# Fitting a minibinder to a Ralstonia phage protein

The target is a phage protein from Ralstonia, possibly a single domain of it. The site is mostly helical, mixing hydrophobic side chains with charged ones such as arginine and glutamate.

Target sequence: MNVTITSNEAQAEPATTVPTGNLNDGMTVTDAKGRSITLKRPTLLAQFCLVEAAGESASNAVYMNMVRPILFVTAINGESVLQPTTKLQVDSLIQRLGEEGYEAIATALLVEMGATTQEEEIASLKK

Starting minibinder, 88 residues: DDDDEKYYKRLFIYFILFRKTGFLFLLLIYLLKAKRKGKDTKKIRRMVLKKLKKTFKELREEFEDDEEFQEIIDEYEEQFLEFLDAIQ

The predicted pose of the binder on its target:
Amino acid sequence: MNVTITSNEAQAEPATTVPTGNLNDGMTVTDAKGRSITLKRPTLLAQFCLVEAAGESASNAVYMNMVRPILFVTAINGESVLQPTTKLQVDSLIQRLGEEGYEAIATALLVEMGATTQEEEIASLKK
Amino acid sequence: DDDDEKYYKRLFIYFILFRKTGFLFLLLIYLLKAKRKGKDTKKIRRMVLKKLKKTFKELREEFEDDEEFQEIIDEYEEQFLEFLDAIQ
């Protein structure tokens, strides 16, 4: 039986795109420019490689924390994003994401991680 | 080679700091967003400062006998404190 799903397959993909998934399987956010950014929890190796790619900038805590969200990016508008291996590649990805991309990613990470860790941390502080 | 060993030791130290301070970054973003919304940020700021001090205290204790690690920990903490102060 060849039940051809018409152009609805293309629309079904956007229509079946849940605004959020989870970081283990991949989640998608939309930035202020309308770009679809796919996020996934980075491996330990990816984290080490980012620190190495940062080079001497690894001593700059503000820089390292500002670039941390790029670890989670696996695709932009469906195009795969390779993990940067040089400082130039790190900085290029930051510029590509821009303020709009960065804010969407940071907000998503804050919601995903803050709900569980923040509540536990607040309870710990009350003791 | 001594130069290579120093390079990889420093790289490892920054890797540890990167992993241990990720939550502090999220707290700083949370503080910034609360301030933009005009919320009272005094409690949030105090929580961030307390977590910051606890994180770096634990790092100093874990690497107590490593003076190079202590110096880099101090540099990192100072940068976080400066960033926190800039948020106001």

The structures and binding changes described here come from a model's assessment of predicted interfaces, with nothing measured. Each variant is compared with the template, the best design so far, and its changes carry forward only if it improves on that template. All changes are in the binder, which meets the target mainly through its first and third helices.

## The aromatic contacts and their neighbors

What does F25Y/M47H do? The binder's F25 rests against the target's N65, R68 and P69, and M47 against its I122. Predicted binding is about the same, so the template stays. Y25 keeps only N65, while H47 meets the target's E121. The contacts don't explain the tie, though tyrosine does preserve an aromatic ring.

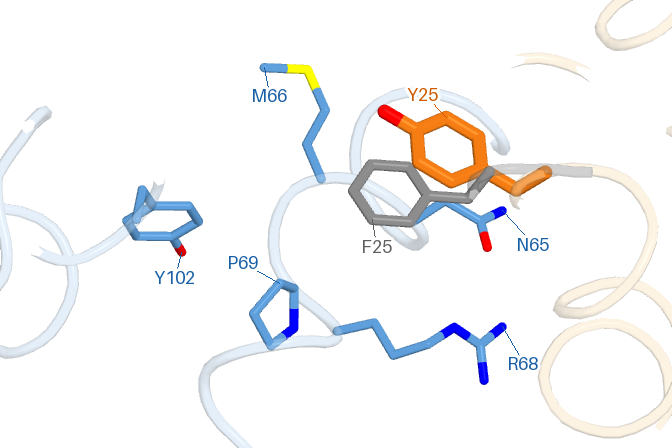
F25Y beside N65, M66, R68, P69 and Y102, with the old side chain gray, the new one orange and target residues blue. Each close-up shows one of several predicted models, with close polar atoms joined by dashes; the discussion ignores those that don't recur across predictions.

How does F18G/M47W fare? F18 nestles among the target's Q47, L50, V51, M64, R68 and L71, and its backbone hydrogen-bonds to R68. M47 touches the target's I122. The variant is a poorer predicted binder, with no reliable placement on the target. Glycine would vacate a largely hydrophobic pocket and loosen the helix, though the bulky tryptophan may contribute.

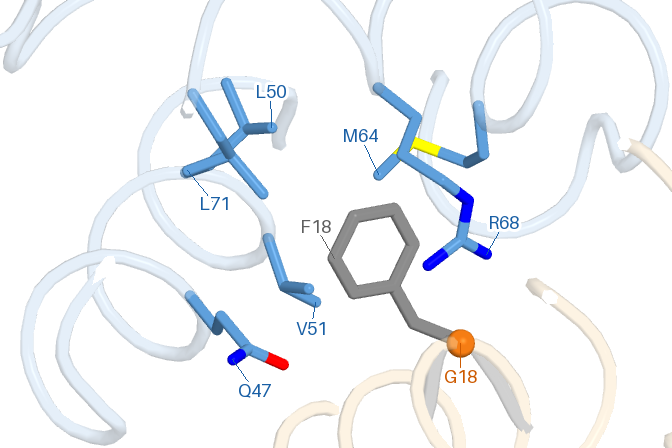
F18G overlaid on the template's pose, with the target's Q47, L50, V51, M64, R68 and L71.

What about R36S/F80D? R36 forms a salt bridge with the target's E103, and F80 lies against its A61 and N65. The pair is predicted to destabilize the complex severely, and the model cannot settle on a pose. Serine gives up the charge pairing, and aspartate puts a charge where a ring had packed. Either could be costly.

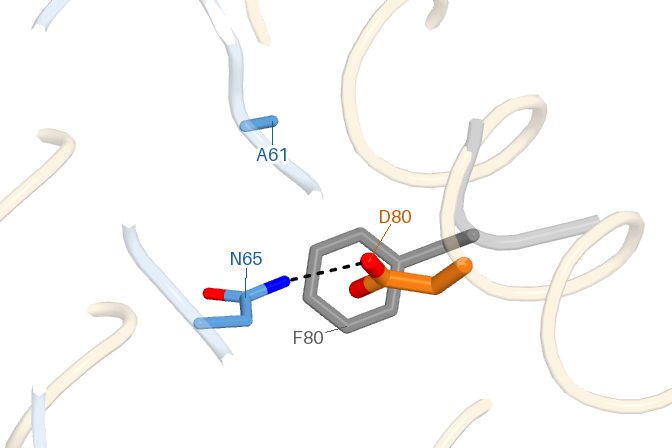
F80D next to the target's A61 and N65.

## Along the first helix

What happens with L11K/K20R/K33I? L11 contacts the target's F48, V51 and E52, while K20 has no regular partner. K33 makes a salt bridge to the target's E103 and a hydrogen bond to its T107. Predicted binding is stronger, and this becomes the template. Yet K11 only grazes V51 and E52, I33 only grazes T107, and R20 stays unengaged, so the contacts don't account for the gain.

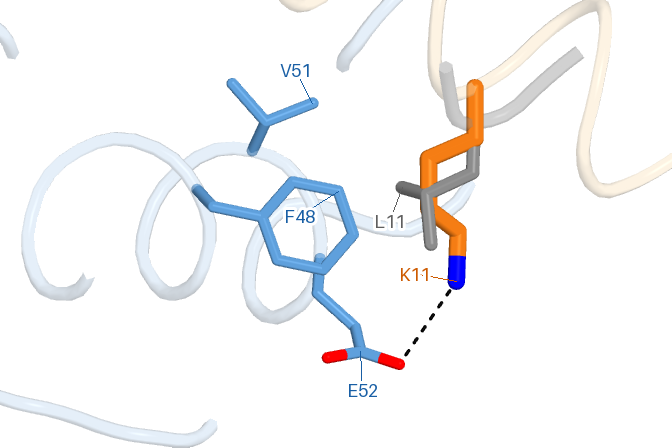
L11K with the target's F48, V51 and E52.

Where does F23A/K37R lead? In the template, F23 leans on the target's T117, and K37 makes no lasting contact. The changes are predicted to stabilize the complex, and both carry forward. A23 hardly reaches T117, while R37 gains a salt bridge to the target's E103. The added charge pair may help, as may shedding bulk at 23.

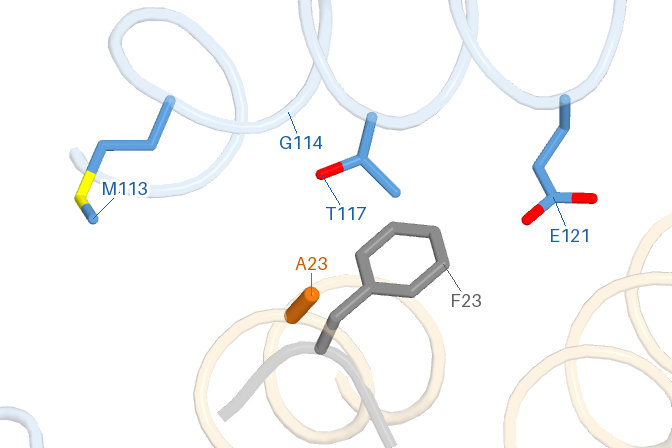
F23A near the target's M113, G114, T117 and E121.

How about F25E/A34K/K50N? F25 covers the target's N65, R68 and P69, A34 has no steady partner, and K50 brushes the target's L125. This is a much poorer predicted binder. E25 forms a salt bridge with R68 but loses P69, and neither K34 nor N50 engages. The binder shifts, breaking its T21 hydrogen bond to R68 and its R36 bridge to the target's E103. A new charge pair seems a poor substitute for the ring.

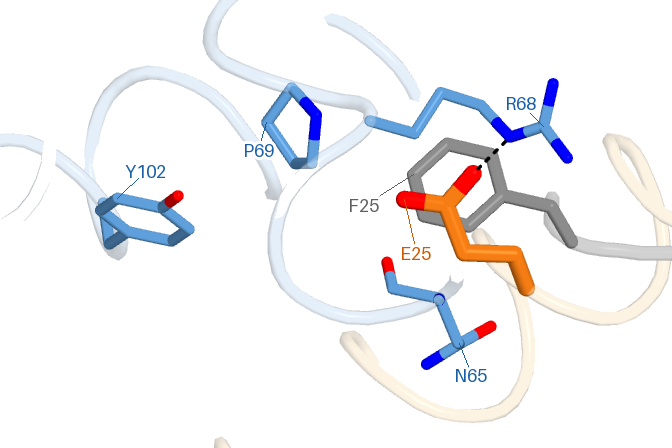
F25E among the target's N65, R68, P69 and Y102.

## Position 23 and the third helix

What comes of A23Y/Y76W? A23 skims the target's T117, while Y76 hydrogen-bonds to the backbone of its A58 and packs against S59 and A61. Predicted binding is far weaker. Y23 presses on the target's L110 and G114, W76 keeps only A61, and the binder moves, pulling F25 off the target's R68 and P69. Either larger side chain could be responsible.

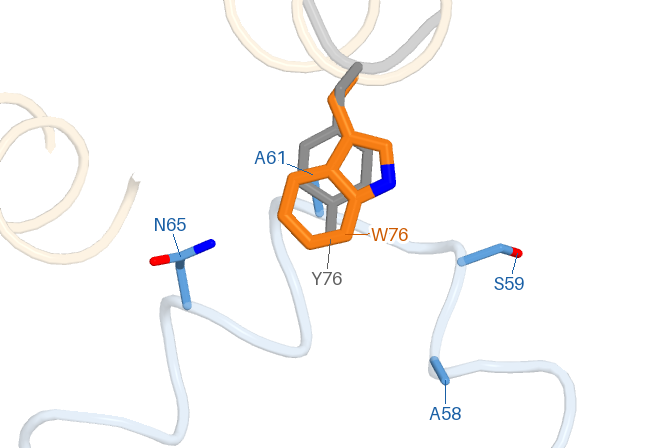
Y76W with the target's A58, S59, A61 and N65, the old binder overlaid on the new pose.

And A23Y/E58D? A23 has just its light touch on the target's T117, and the binder's E58 has no consistent contact. The variant is predicted to destabilize the complex greatly, and no dependable pose emerges. Suspicion falls on the tyrosine, common to this variant and the previous one, although aspartate could also weaken the binder's helix.

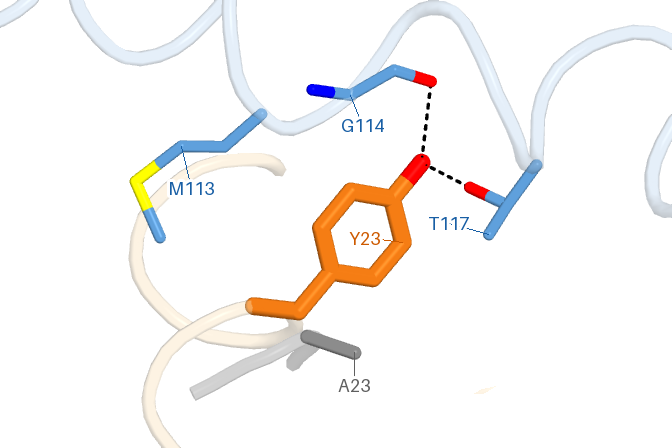
A23Y beside the target's M113, G114 and T117.

What does K11Q/Y76W bring? In the current template K11 hydrogen-bonds to the backbone of the target's V51, and Y76 engages its A58, S59 and A61. The result is a better predicted binder and the new template. Q11 keeps the hydrogen bond, W76 packs against A61 and the target's M64, and the binder's F15 gains V51. The larger ring plausibly covers more hydrophobic surface. Tryptophan is evidently acceptable here, which points toward Y23 as the trouble in A23Y/Y76W.

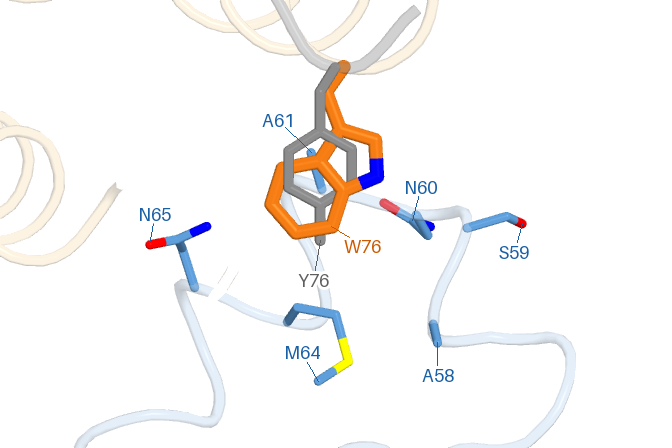
Y76W with the target's A58, S59, N60, A61, M64 and N65.

How does Y14Q/F80L compare? Y14 lies over the target's A58 and S59, and F80 over its A61 and N65. Predicted binding is much weaker. Q14 retains only S59, and L80 trades N65 for the target's V62. The binder's Q11 and F15 also lose hold of the target's V51, and F18 of its L50. Removing both rings probably leaves this end less well supported.

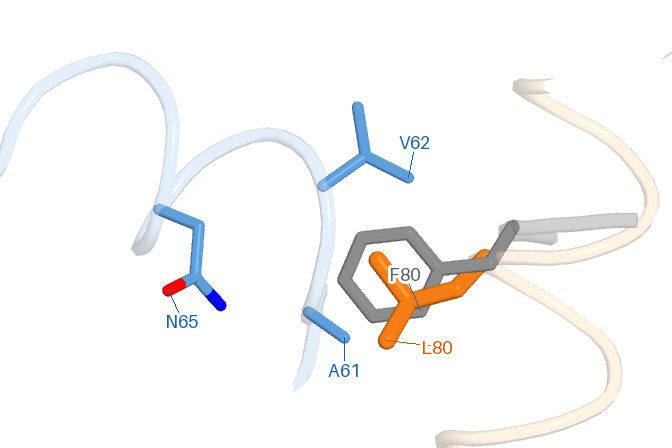
F80L against the target's A61, V62 and N65.

## Around the target's V51, R68 and E103

What is the effect of F18V/A23Y? F18 occupies the pocket between the target's V51 and R68, while A23 now has no steady contact. Predicted binding is essentially unchanged, and the template stays. In a shifted pose, V18 touches the target's M64, N65 and R68, and Y23 meets its L110, M113 and G114. Perhaps shrinking one side chain lets the binder tilt to accommodate the other.

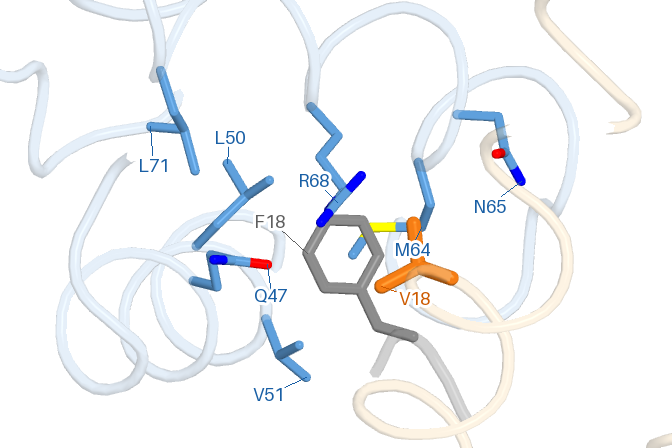
F18V with the target's Q47, L50, V51, M64, N65, R68 and L71.

What follows from Q11K/A23Y/I44L? Q11 hydrogen-bonds to the backbone of the target's V51, and neither A23 nor I44 holds a contact. The complex is predicted to be strongly destabilized. K11 bridges to the target's E52, Y23 again meets L110, M113 and G114, and L44 of the binder stays unengaged. The pose shifts, and the binder's F25 leaves the target's R68 and P69. Since earlier templates carried K11, the likelier cause is Y23 alongside a full-sized F18.

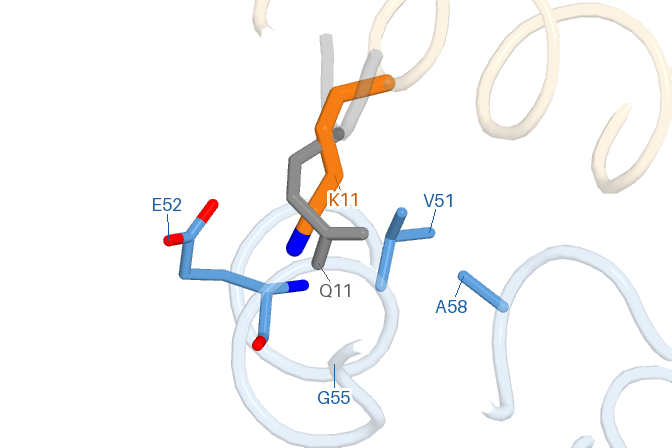
Q11K near the target's V51, E52, G55 and A58.

How does R36I/K43R turn out? R36 now forms salt bridges with the target's E99 and E103, whereas K43 has no regular partner. The variant is a poorer predicted binder. Neither new side chain holds on to the target, so the lost charge pairing is the likely reason, consistent with the earlier variant carrying serine at 36.

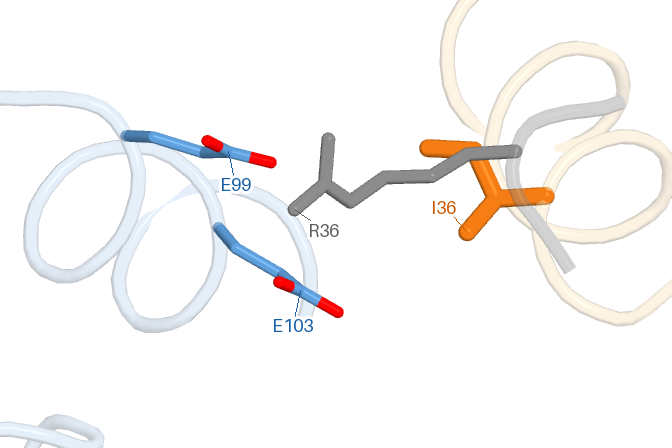
R36I with the target's E99 and E103.

What about Q11E/F18L? Q11 bonds to the backbone of the target's V51, and F18 reaches into the pocket lined by its L50, V51 and L71. Predicted binding is weaker. E11 touches V51 but sits near the target's like-charged E52, while L18 contacts only M64, N65 and R68. The binder's F15 also loses the target's L44 and V51. Repulsion and a less well filled pocket may both matter.

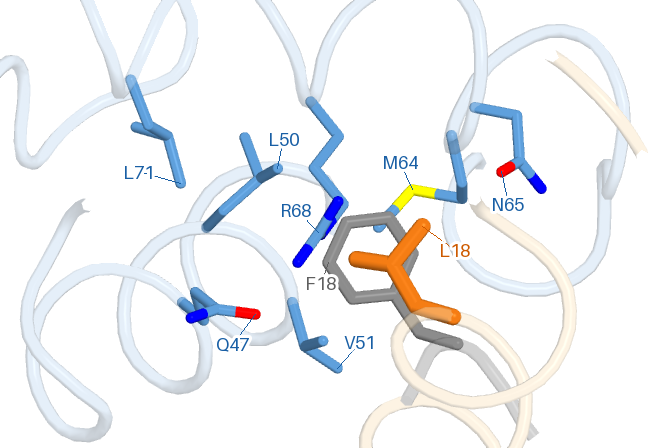
F18L among the target's Q47, L50, V51, M64, N65, R68 and L71.

## The middle of the first helix and its flanks

What does L27F/I29A do? L27 has no persistent contact, and I29 rests on the target's A106. The pair is predicted to stabilize the complex and joins the template. F27 reaches the target's E121, A29 lightly touches its Y102 and A106, and the binder's L26 gains the target's L110, although Q11 loses its hydrogen bond. Less bulk at 29 may let the helix settle closer while the new ring extends the interface.

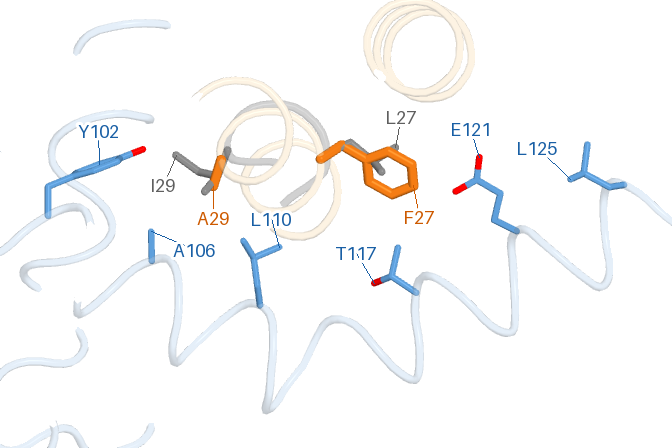
L27F and I29A with the target's Y102, A106, L110, T117, E121 and L125.

Where does Q11E/Y14F land? Q11 now only skirts the target's V51, E52, G55 and A58, and Y14 sits on its A58 and S59. This is a far poorer predicted binder, lacking a trustworthy pose. Glutamate may again be repelled by E52, and the tyrosine's hydroxyl may matter, but their effects cannot be separated.

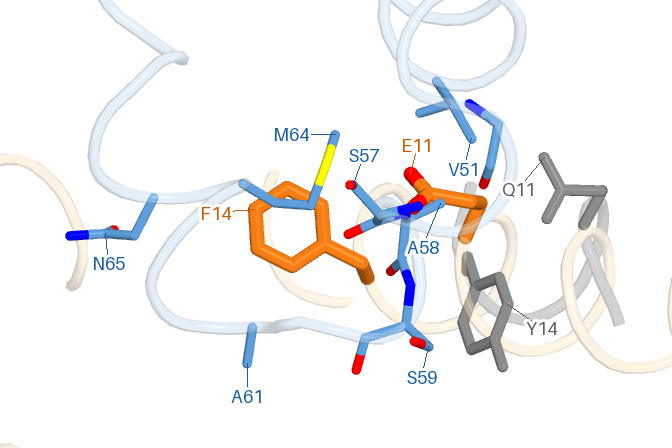
Q11E and Y14F overlaid on the template's pose, with the target's V51, G55, S57, A58, S59, A61, M64 and N65.

What happens with F18P/W76A/Q88N? F18 fills its pocket and hydrogen-bonds through its backbone to the target's R68. W76 bonds to the backbone of the target's S59 and covers A61 and M64, while Q88 has no steady partner. Predicted binding falls sharply, and the binder's placement is uncertain. Proline probably disrupts the first helix, and alanine strips a large contact surface from the third.

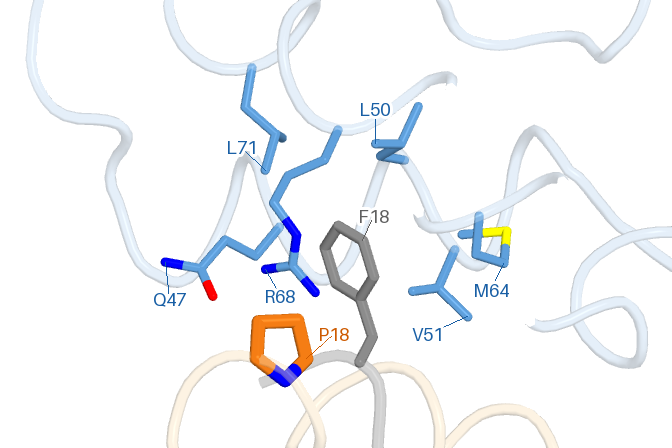
F18P overlaid on the template's pose, with the target's Q47, L50, V51, M64, R68 and L71.

How does F25M/M47Q fare? F25 now spans the target's N65, R68, P69, Y102 and L109, while M47 no longer holds a contact. The changes are predicted to destabilize the complex substantially. M25 keeps only N65 and R68, the binder's Q47 stays unengaged, and its L26 loses the target's L110. A flexible chain probably cannot replace a flat ring here, which fits the results with tyrosine and glutamate.

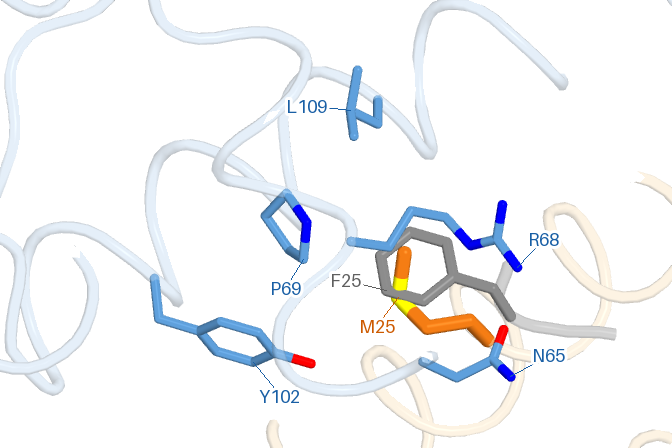
F25M with the target's N65, R68, P69, Y102 and L109.

## What this target wants

The best design is the L27F/I29A variant, which differs from the start by L11->Q/K20->R/F23->A/L27->F/I29->A/K33->I/K37->R/Y76->W. It is a far better predicted binder than the starting design, with a confidently modelled interface.

Its sequence: DDDDEKYYKRQFIYFILFRRTGALFLFLAYLLIAKRRGKDTKKIRRMVLKKLKKTFKELREEFEDDEEFQEIIDEWEEQFLEFLDAIQ

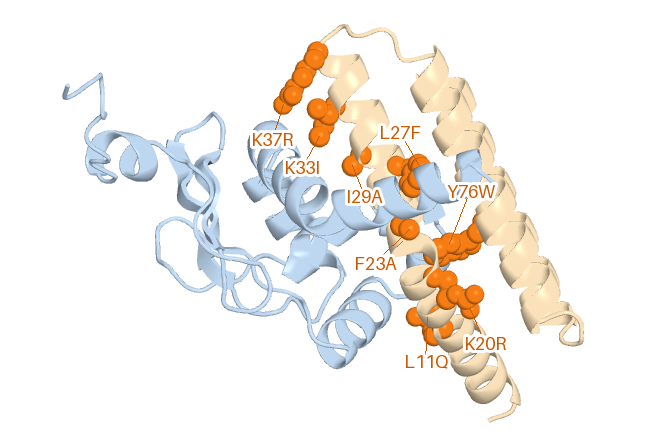
The final complex, with the target pale blue, the binder pale orange and side chains that differ from the start as orange spheres.

The predictions favor a row of aromatic rings on the binder's first helix: Y14 on the target's A58 and S59, F15 on its L44, F48 and V51, F18 in the pocket by L50 and L71, and F25 across R68, P69 and L109. The binder's R19 and T21 add hydrogen bonds to the target's Q47 and R68. Further along, hydrophobic L26, Y30 and I33 cover the target's surface from A106 to L110, F27 reaches its E121, and position 29 does well with alanine.

They also favor positive charge at binder positions 36 and 37, facing the target's E99 and E103. On the third helix, W76 and F80 supply rings around the target's A61, with Q79 hydrogen-bonding to the nearby backbone.

The predictions weigh against acidic residues at binder positions 11, 25 and 80, glycine or proline at 18, and loss of the ring at 25 or the arginine at 36. Position 23 is best kept small while F18 is present. Because every variant combines changes, these preferences are inferences, firmest where several variants agree.